Q: The target is a bacterial TIGR02646 family protein.

Target sequence: MKKIDKKEEPAFYSKCIKQRKPTQWDDIAPIRADLRAHIWEEQKRCCAYTEVLLNLNKDNFHIDHYKTQNLYPQLTFDYSNLLVSCNSEKYGAKHKDKLIKGRKEYENLINPVEESPSEYMEFTFTGHVEAVNSCRKGKETIRLFNLNEKSLVERRKTALSCFNMEGFTEEDLVQFVGEFETMIRQLYHSMQ

Starting minibinder: MSRRNKTRAQRREEERKAEEAREAFADLREYILANGGDEDDPEYRRLKRRVRDAYREYKEARAQ

Computed backbone of the complex, before any changes:
Amino acid sequence: MKKIDKKEEPAFYSKCIKQRKPTQWDDIAPIRADLRAHIWEEQKRCCAYTEVLLNLNKDNFHIDHYKTQNLYPQLTFDYSNLLVSCNSEKYGAKHKDKLIKGRKEYENLINPVEESPSEYMEFTFTGHVEAVNSCRKGKETIRLFNLNEKSLVERRKTALSCFNMEGFTEEDLVQFVGEFETMIRQLYHSMQ
Amino acid sequence: MSRRNKTRAQRREEERKAEEAREAFADLREYILANGGDEDDPEYRRLKRRVRDAYREYKEARAQ
């Protein structure tokens, strides 16, 4: 999970909000595909929470409200609350949305727009992620997004199997693996 | 000590090899997601070798 630099909201989004004055998410359906593609590029084509690679042609990701519409209806159209996440039921946004019952649970959930996730979580050479100094925020983030789900751990281990291949640089690993940049950079540096 | 002036054809070849390396990695990833990563699985081993070979070809194209 890496810090996401939310840029200025795109002009087509601002225009849609001003003209349509939407009151529910479905009111922006005509521009939702363009908005999703914009956020996908902003996030370097990776999931906000798991950093898995997202494929627009396979339609394997969605716009997530970091703070859910049910709990935070006033943030429904707030651009900084809109991220893209993979469609997995086992981890990421859909897992978070099943577990969060109230606003208090966000107090210990990392917001990748507002803070650096590396302050609270670090990766291991087994493909797992752990809370830095066993901190509450790291533990709750791992639990709510299910960041150590078996298939996700195995996917991170796949990226790490390339560390032993002769001649891979850090930048080549990031470029060709195409996902898990935070883990790759952290563990590559720890080997130096 | 990379070459100072790559031809247009050399730059296109380098990019093609980079795309092949990314595709090789994507295919390995999709296989592991569906089947797991077992060193006794011949297809898993084949996909890993393809990643290594594609990366070596990319490095050769980049160095020209």
């Amino acid at each position: 999970m890496k810090k996401i630099d939310k840029k200025e909201e795109p002009a087509f989004y601002s225009k849609c909000i001003k003209q349509r004055k939407p009151t529910q998410w479905d009111d922006i359906a005509p521009i939702r595909a363009d908005l999703r593609a914009h956020i996908w590029e902003e996030q370097k084509r990776c999931c906000a929470y798991t950093e898995v690679l997202l494929n627009l042609n396979k339609d394997n990701f969605h716009i997530d409200h970091y703070k859910t519409q049910n709990l935070y209806p006033q943030l429904t159209f707030d651009y900084s609350n809109l991220l893209v996440s993979c469609n997995s039921e086992k981890y990421g946004a859909k897992h978070k949305d099943k577990l969060i019952k109230g606003r208090k649970e966000y107090e210990n959930l990392i917001n990748p727009v507002e803070e650096s996730p590396s302050e609270y979580m670090e990766f291991t050479f087994t493909g797992h992620v752990e809370a830095v100094n066993s901190c509450r925020k790291g533990k709750e983030t791992i639990r709510l997004f299910n960041l150590n789900e078996k298939s996700l751990v195995e996917r991170r281990k796949t990226a790490l199997s390339c560390f032993n291949m002769e001649g891979f640089t850090e930048e080549d690993l990031v470029q060709f693996v195409g996902e898990f940049e935070t883990m790759i950079r952290q563990l590559y540096h720890s080997m130096q | 000590m990379s070459r100072r002036n790559k031809t247009r054809a050399q730059r296109r070849e380098e990019e093609r090899k980079a795309e092949e390396a990314r595709e090789a990695f994507a295919d390995l990833r999709e296989y592991i997601l569906a089947n797991g990563g077992d060193e006794d699985d011949p297809e898993y081993r084949r996909l890993k070798r393809r990643v290594r070979d594609a990366y070596r070809e990319y490095k050769e194209a980049r160095a020209q």

All structures and binding outcomes here are computational predictions, not measurements.

What does R22W do in the first trial?

A: It is predicted to bind far more weakly. R22, in the binder's first helix, lies against the target's F176. With tryptophan there, no reliable complex emerges, perhaps because the bulky double ring fits poorly. The starting sequence remains the working design.

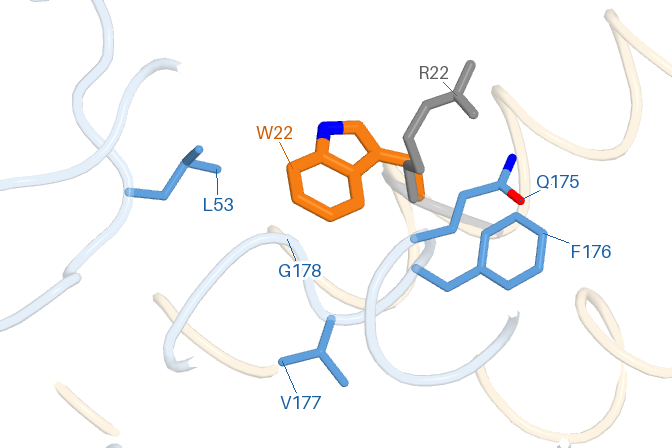
R22W overlaid on the earlier pose near target F176 and V177, with the old side chain gray, the new one orange and target residues blue. Dashes in these pictures mark polar contacts in a single prediction; a bond that most other predictions lack is treated as absent in the text.

Q: What about E30A, in the same helix?

A: Predicted binding is far tighter, and this becomes the working design. E30 only grazes the target's K58, and alanine makes no lasting contact. The neighboring R29 shifts, however: it gives up its contact against target R155 and its hydrogen bond to the V177 backbone, bonds instead to T158 and the R155 backbone, and meets A159. Removing the adjacent negative charge may free the arginine to settle there.

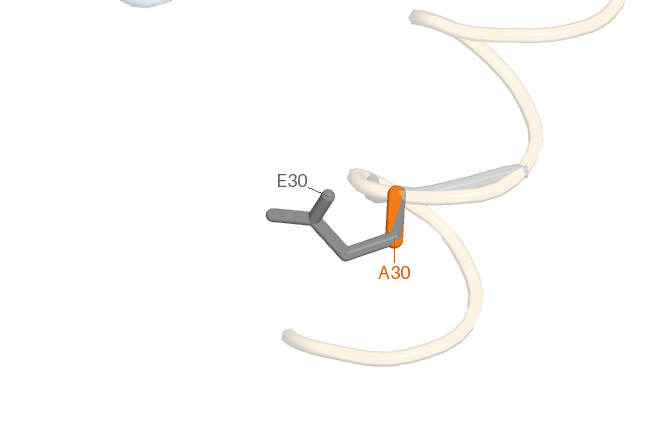
E30A in overlay, with no target residue near enough to draw.

Q: And A21H?

A: This variant is predicted to bind much more weakly, with no dependable placement. The small first-helix alanine sits against the target's F176, where a larger, more polar histidine may not fit.

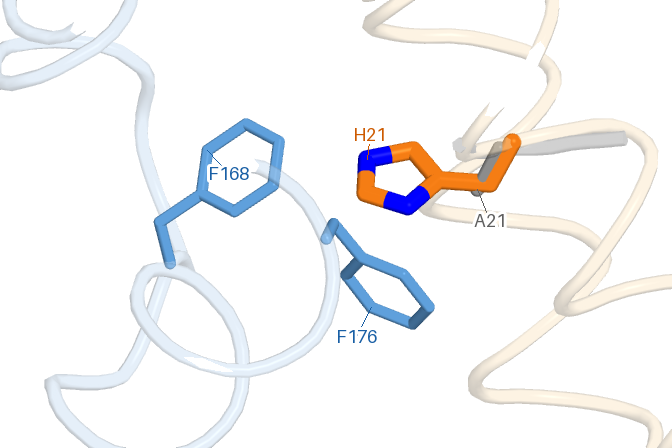
A21H overlaid near target F168 and F176.

Q: How does K59R, in the second helix, fare?

A: It is predicted to bind far more weakly. Arginine gains a hydrogen bond to the backbone of target G167, which lysine only brushes. Meanwhile, binder R29 returns to the V177 backbone and loses its bonds to R155 and T158 and its contact with A159. That may outweigh the new bond.

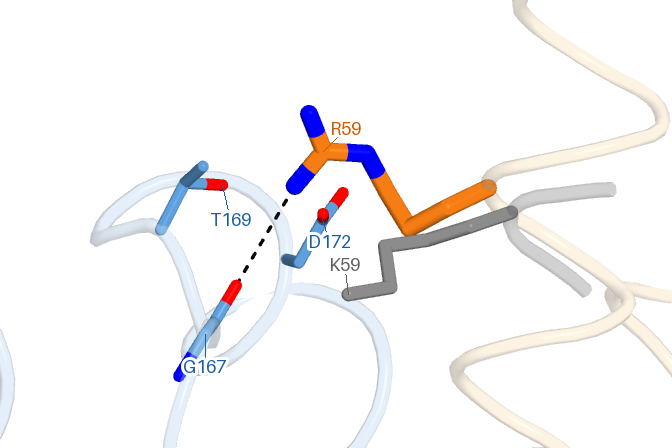
K59R beside target G167, T169 and D172.

Q: What happens with A18G?

A: Much weaker binding is predicted, and the binder's position becomes uncertain. A18 only skims the target's Q175 and F176, so lost contact explains little. Glycine's flexibility may destabilize the first helix.

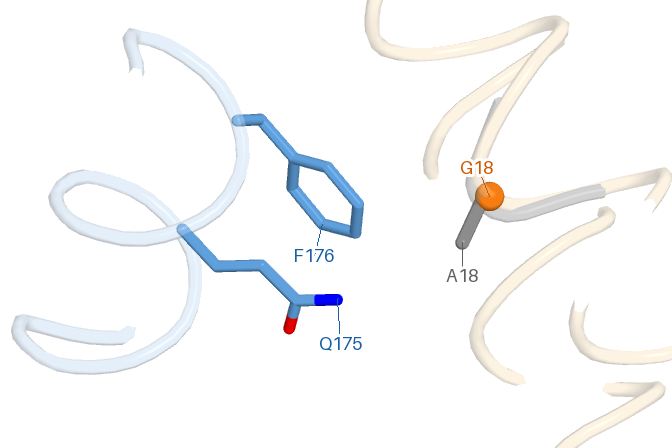
A18G overlaid near target Q175 and F176.

Q: What if R29W and K59E come together?

A: The pair is predicted to bind far more weakly and yields no trustworthy complex. Tryptophan cannot reproduce R29's salt bridge to target E179 or its network of hydrogen bonds, while K59E reverses a charge near target G167. Either substitution could be responsible.

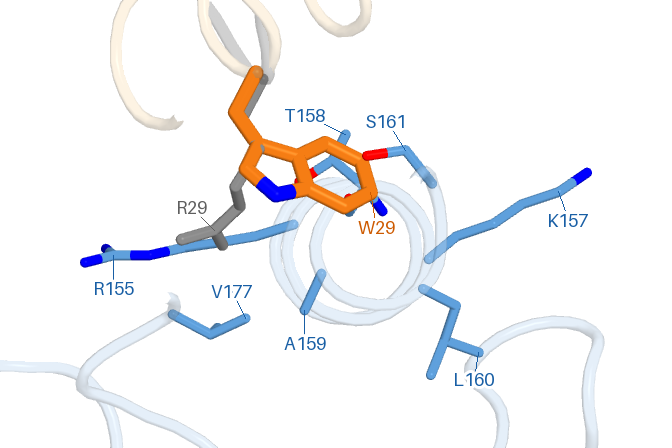
R29W overlaid near target R155, T158 and A159.

Q: And R4E with F25L, both in the first helix?

A: Predicted binding is much weaker, with no settled arrangement. R4 has no lasting target contact, whereas F25 rests in a hydrophobic patch formed by the target's C162, F168, F176 and V177. Leucine may suit that patch poorly, but its effect is not isolated.

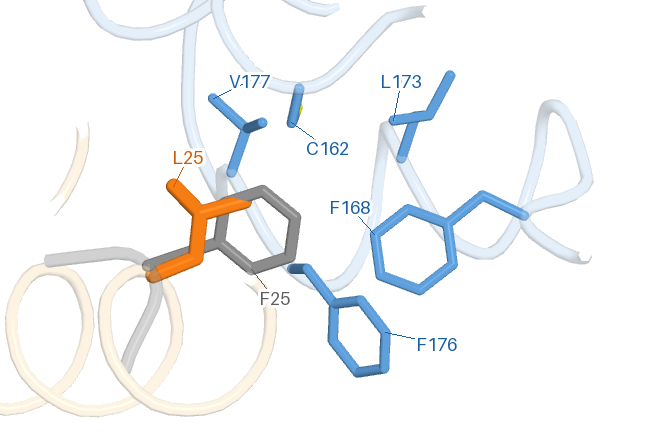
F25L among target C162, F168, F176 and V177.

Q: How about F25L with V51I?

A: This combination is also predicted to bind far more weakly, without a reliable placement. V51, in the binder's second helix, shares target C162 and F168 with F25, so both substitutions reshape the same hydrophobic surface. F25L is common to this trial and the previous one, which makes it a suspect without proving the case.

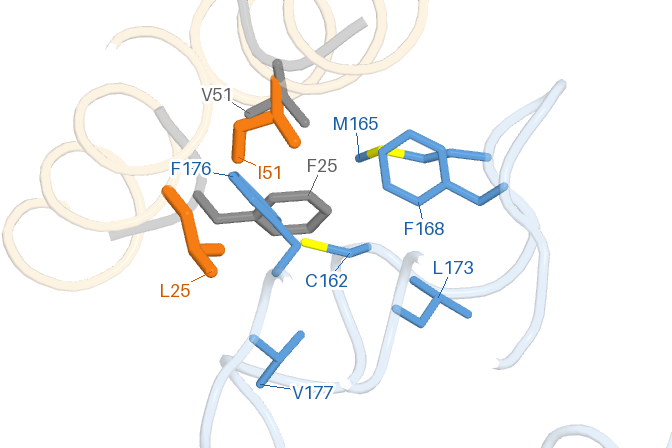
F25L and V51I near target C162, M165, F168 and F176.

Q: What does K59D do?

A: The prediction is far weaker binding and no dependable complex. The lysine's faint contact with target G167 does not explain so large a change. Aspartate is a poor helix former and might be repelled by the target's D172, but arginine fares badly here too, so charge alone is no sufficient explanation.

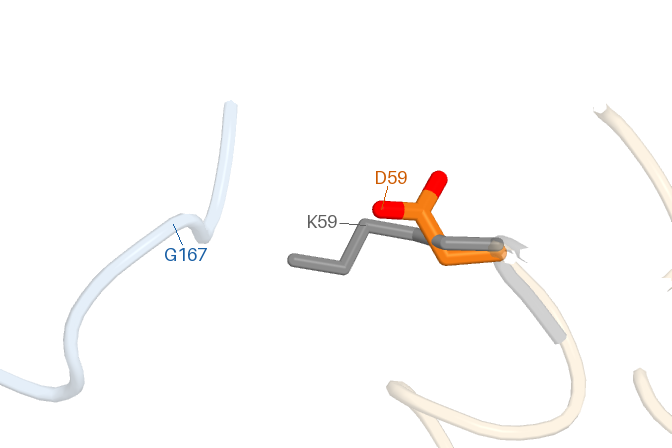
K59D overlaid near target G167.

Q: What comes of F25V with R52M?

A: Together they are predicted to bind more tightly, and both enter the working design. V25 keeps contact with target F176 and V177 but lets go of C162 and F168, and binder V51 also loses C162. In the second helix, R52 only brushes target M165, whereas methionine lies against M165, E166 and F168. Its flexible, nonpolar chain plausibly suits that loop, though the trial cannot divide the credit.

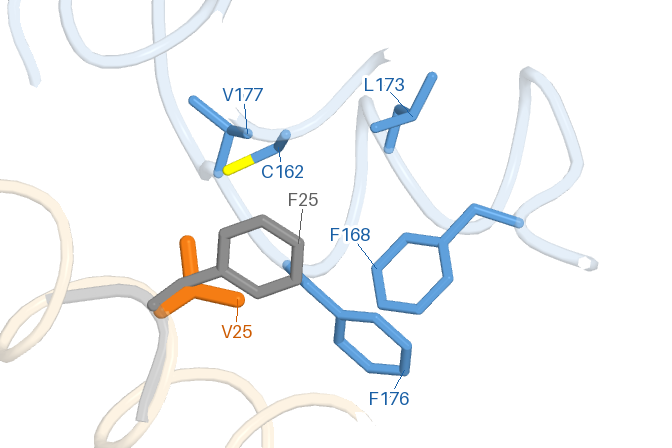
F25V near target C162, F168, F176 and V177.

Q: And Y55G?

A: It is predicted to bind much more weakly, and its position is unresolved. Y55, in the second helix, rests against the target's G167, F168, D172 and F176 and hydrogen-bonds to D172 and the G167 backbone. Glycine removes the whole side chain and may loosen the helix too.

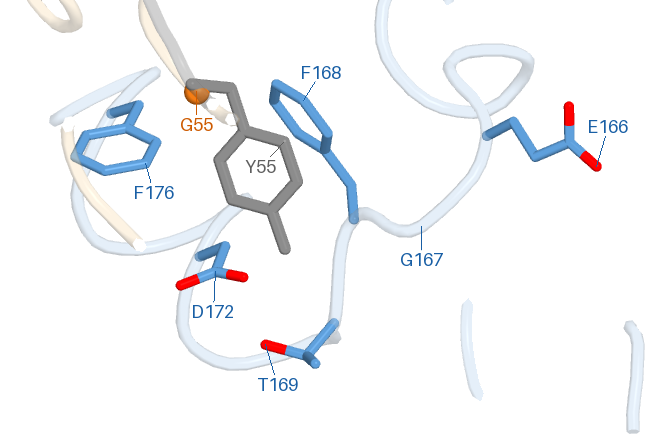
Y55G overlaid near target G167, F168, D172 and F176.

Q: What about M52R with Y55F?

A: Weaker binding is predicted, though the drop is smaller than with Y55G. Phenylalanine still meets target F168, D172 and F176, but lacks the hydroxyl that bonds to G167 and D172. Arginine keeps none of methionine's contacts with the target loop. Both losses could contribute, so the working design keeps M52 and Y55.

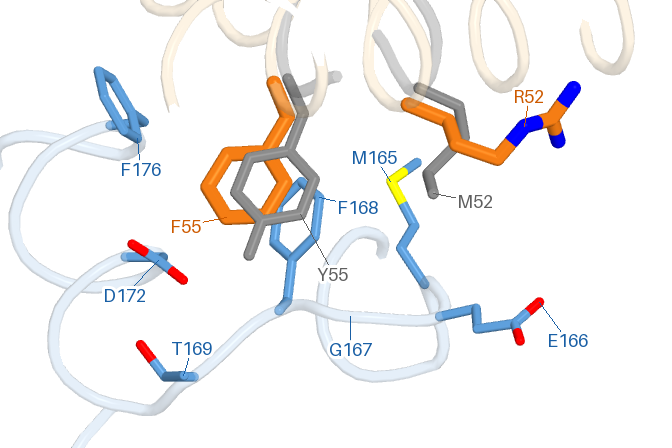
Y55F and M52R near target M165, G167, F168 and D172.

Q: How does R22L fare?

A: With leucine, the design is predicted to bind far more weakly and has no reliable placement. As with tryptophan, simply offering the target's F176 a more hydrophobic neighbor than arginine is not enough. Shape may matter.

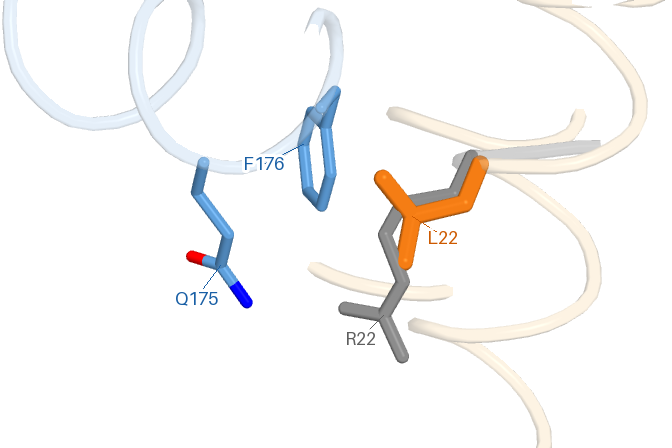
R22L overlaid near target Q175 and F176.

Q: And R22K with R29S?

A: Predicted binding is much weaker, with no convincing complex. Lysine keeps the positive charge beside target F176 but lacks arginine's flat end group. Serine is uncharged and probably too short to span R155, T158 and E179 on the target as R29 does. Their effects cannot be separated.

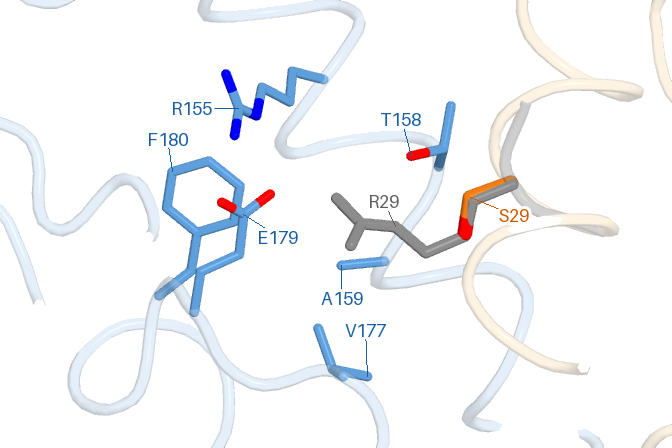
R29S overlaid near target R155, T158 and E179.

Q: What do A18W and L33N do?

A: They are predicted to bind far more weakly, leaving the binder's position uncertain. Tryptophan adds bulk where alanine skims target Q175 and F176. Farther along the first helix, L33 lies against target E154 and T158, and asparagine is more polar and less suited to a helix. Either could be costly.

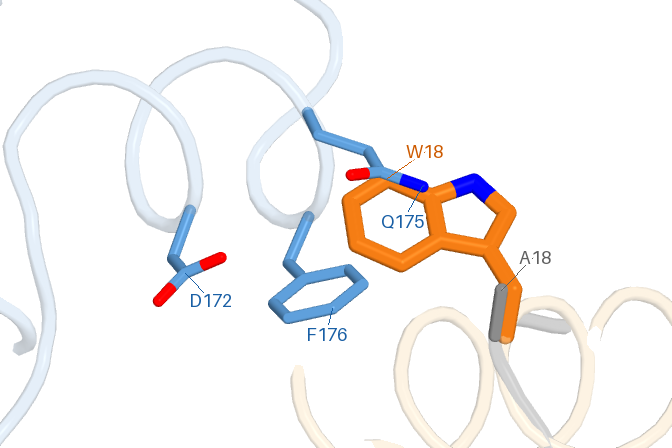
A18W overlaid near target D172, Q175 and F176.

Q: And A21F with L33N?

A: Again the prediction is much weaker binding without a dependable complex. Phenylalanine may crowd the target's F176, as histidine may at binder position 21, but L33N also replaces the leucine against target E154 and T158, so the cause is unresolved.

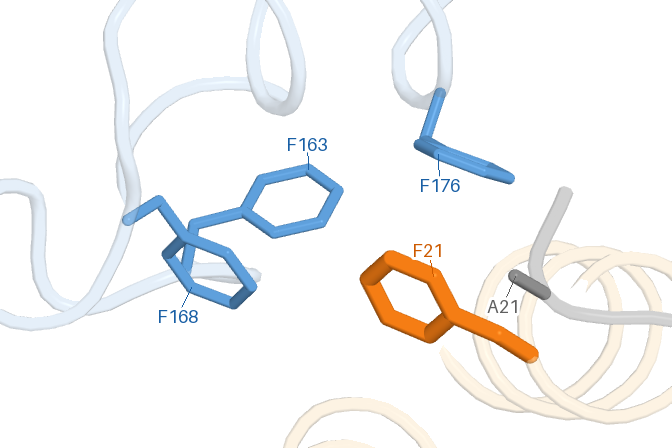
A21F near target F163, F168 and F176.

Q: What happens with R22F and A26Q?

A: This pair is predicted to bind more tightly and joins the working design. F22 keeps the contact with target F176 and reaches L53. A26, also in the first helix, has no lasting contact, but glutamine hydrogen-bonds to the backbone of target F176 and V177. Binder R29 adds a bond to the V177 backbone, and V25 picks up target F168 as M52 loses it. Phenylalanine may fit where tryptophan and leucine do not, or glutamine may supply the gain.

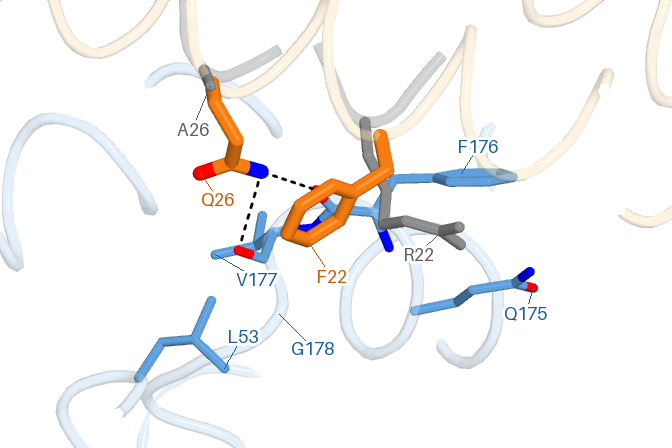
R22F and A26Q near target L53, F176 and V177.

Q: Which design comes out best overall?

A: The one carrying R22F, F25V, A26Q, E30A and R52M. It is predicted to bind far more tightly than the start, and its modelled interface is confident.

Final sequence: MSRRNKTRAQRREEERKAEEAFEAVQDLRAYILANGGDEDDPEYRRLKRRVMDAYREYKEARAQ

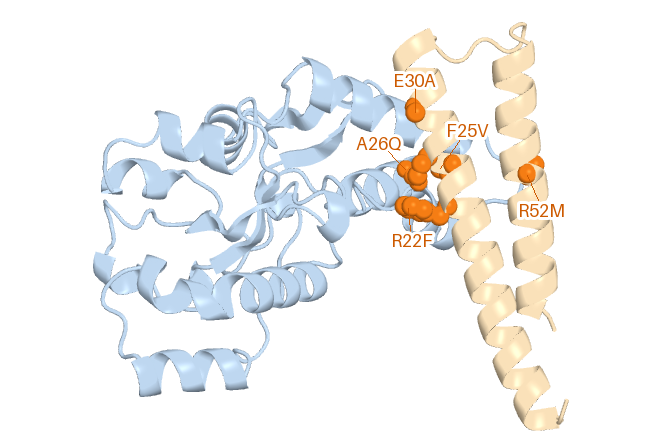
The whole final complex, with the target pale blue, the binder pale orange and the substituted side chains as orange spheres.

Q: What does this target want from a binder?

A: The predictions favor a closely fitted hydrophobic surface around the target's F176 and F168. The binder supplies a small A21, a compact V25 and the aromatic F22, Y55 and Y58. Nonpolar V51 and M52 cover target M165, while I32 and L33 cover T158.

They also favor polar groups that reach specific partners. Binder Y55 offers its hydroxyl to target G167 and D172, and Q26 bonds to the backbone of F176 and V177. R29 bonds to T158 and nearby backbone and pairs with E179, apparently helped by alanine rather than glutamate at position 30. The support for F22, V25, Q26 and M52 comes from paired substitutions only.

On the binder, the predictions argue against glycine at 18 or 55, histidine at 21, tryptophan or leucine at 22, and arginine or aspartate at 59. Less certainly, since these changes never come alone, they disfavor leucine at 25, asparagine at 33 and replacing R29. A new hydrogen bond is no guarantee of tighter predicted binding when contacts elsewhere are lost.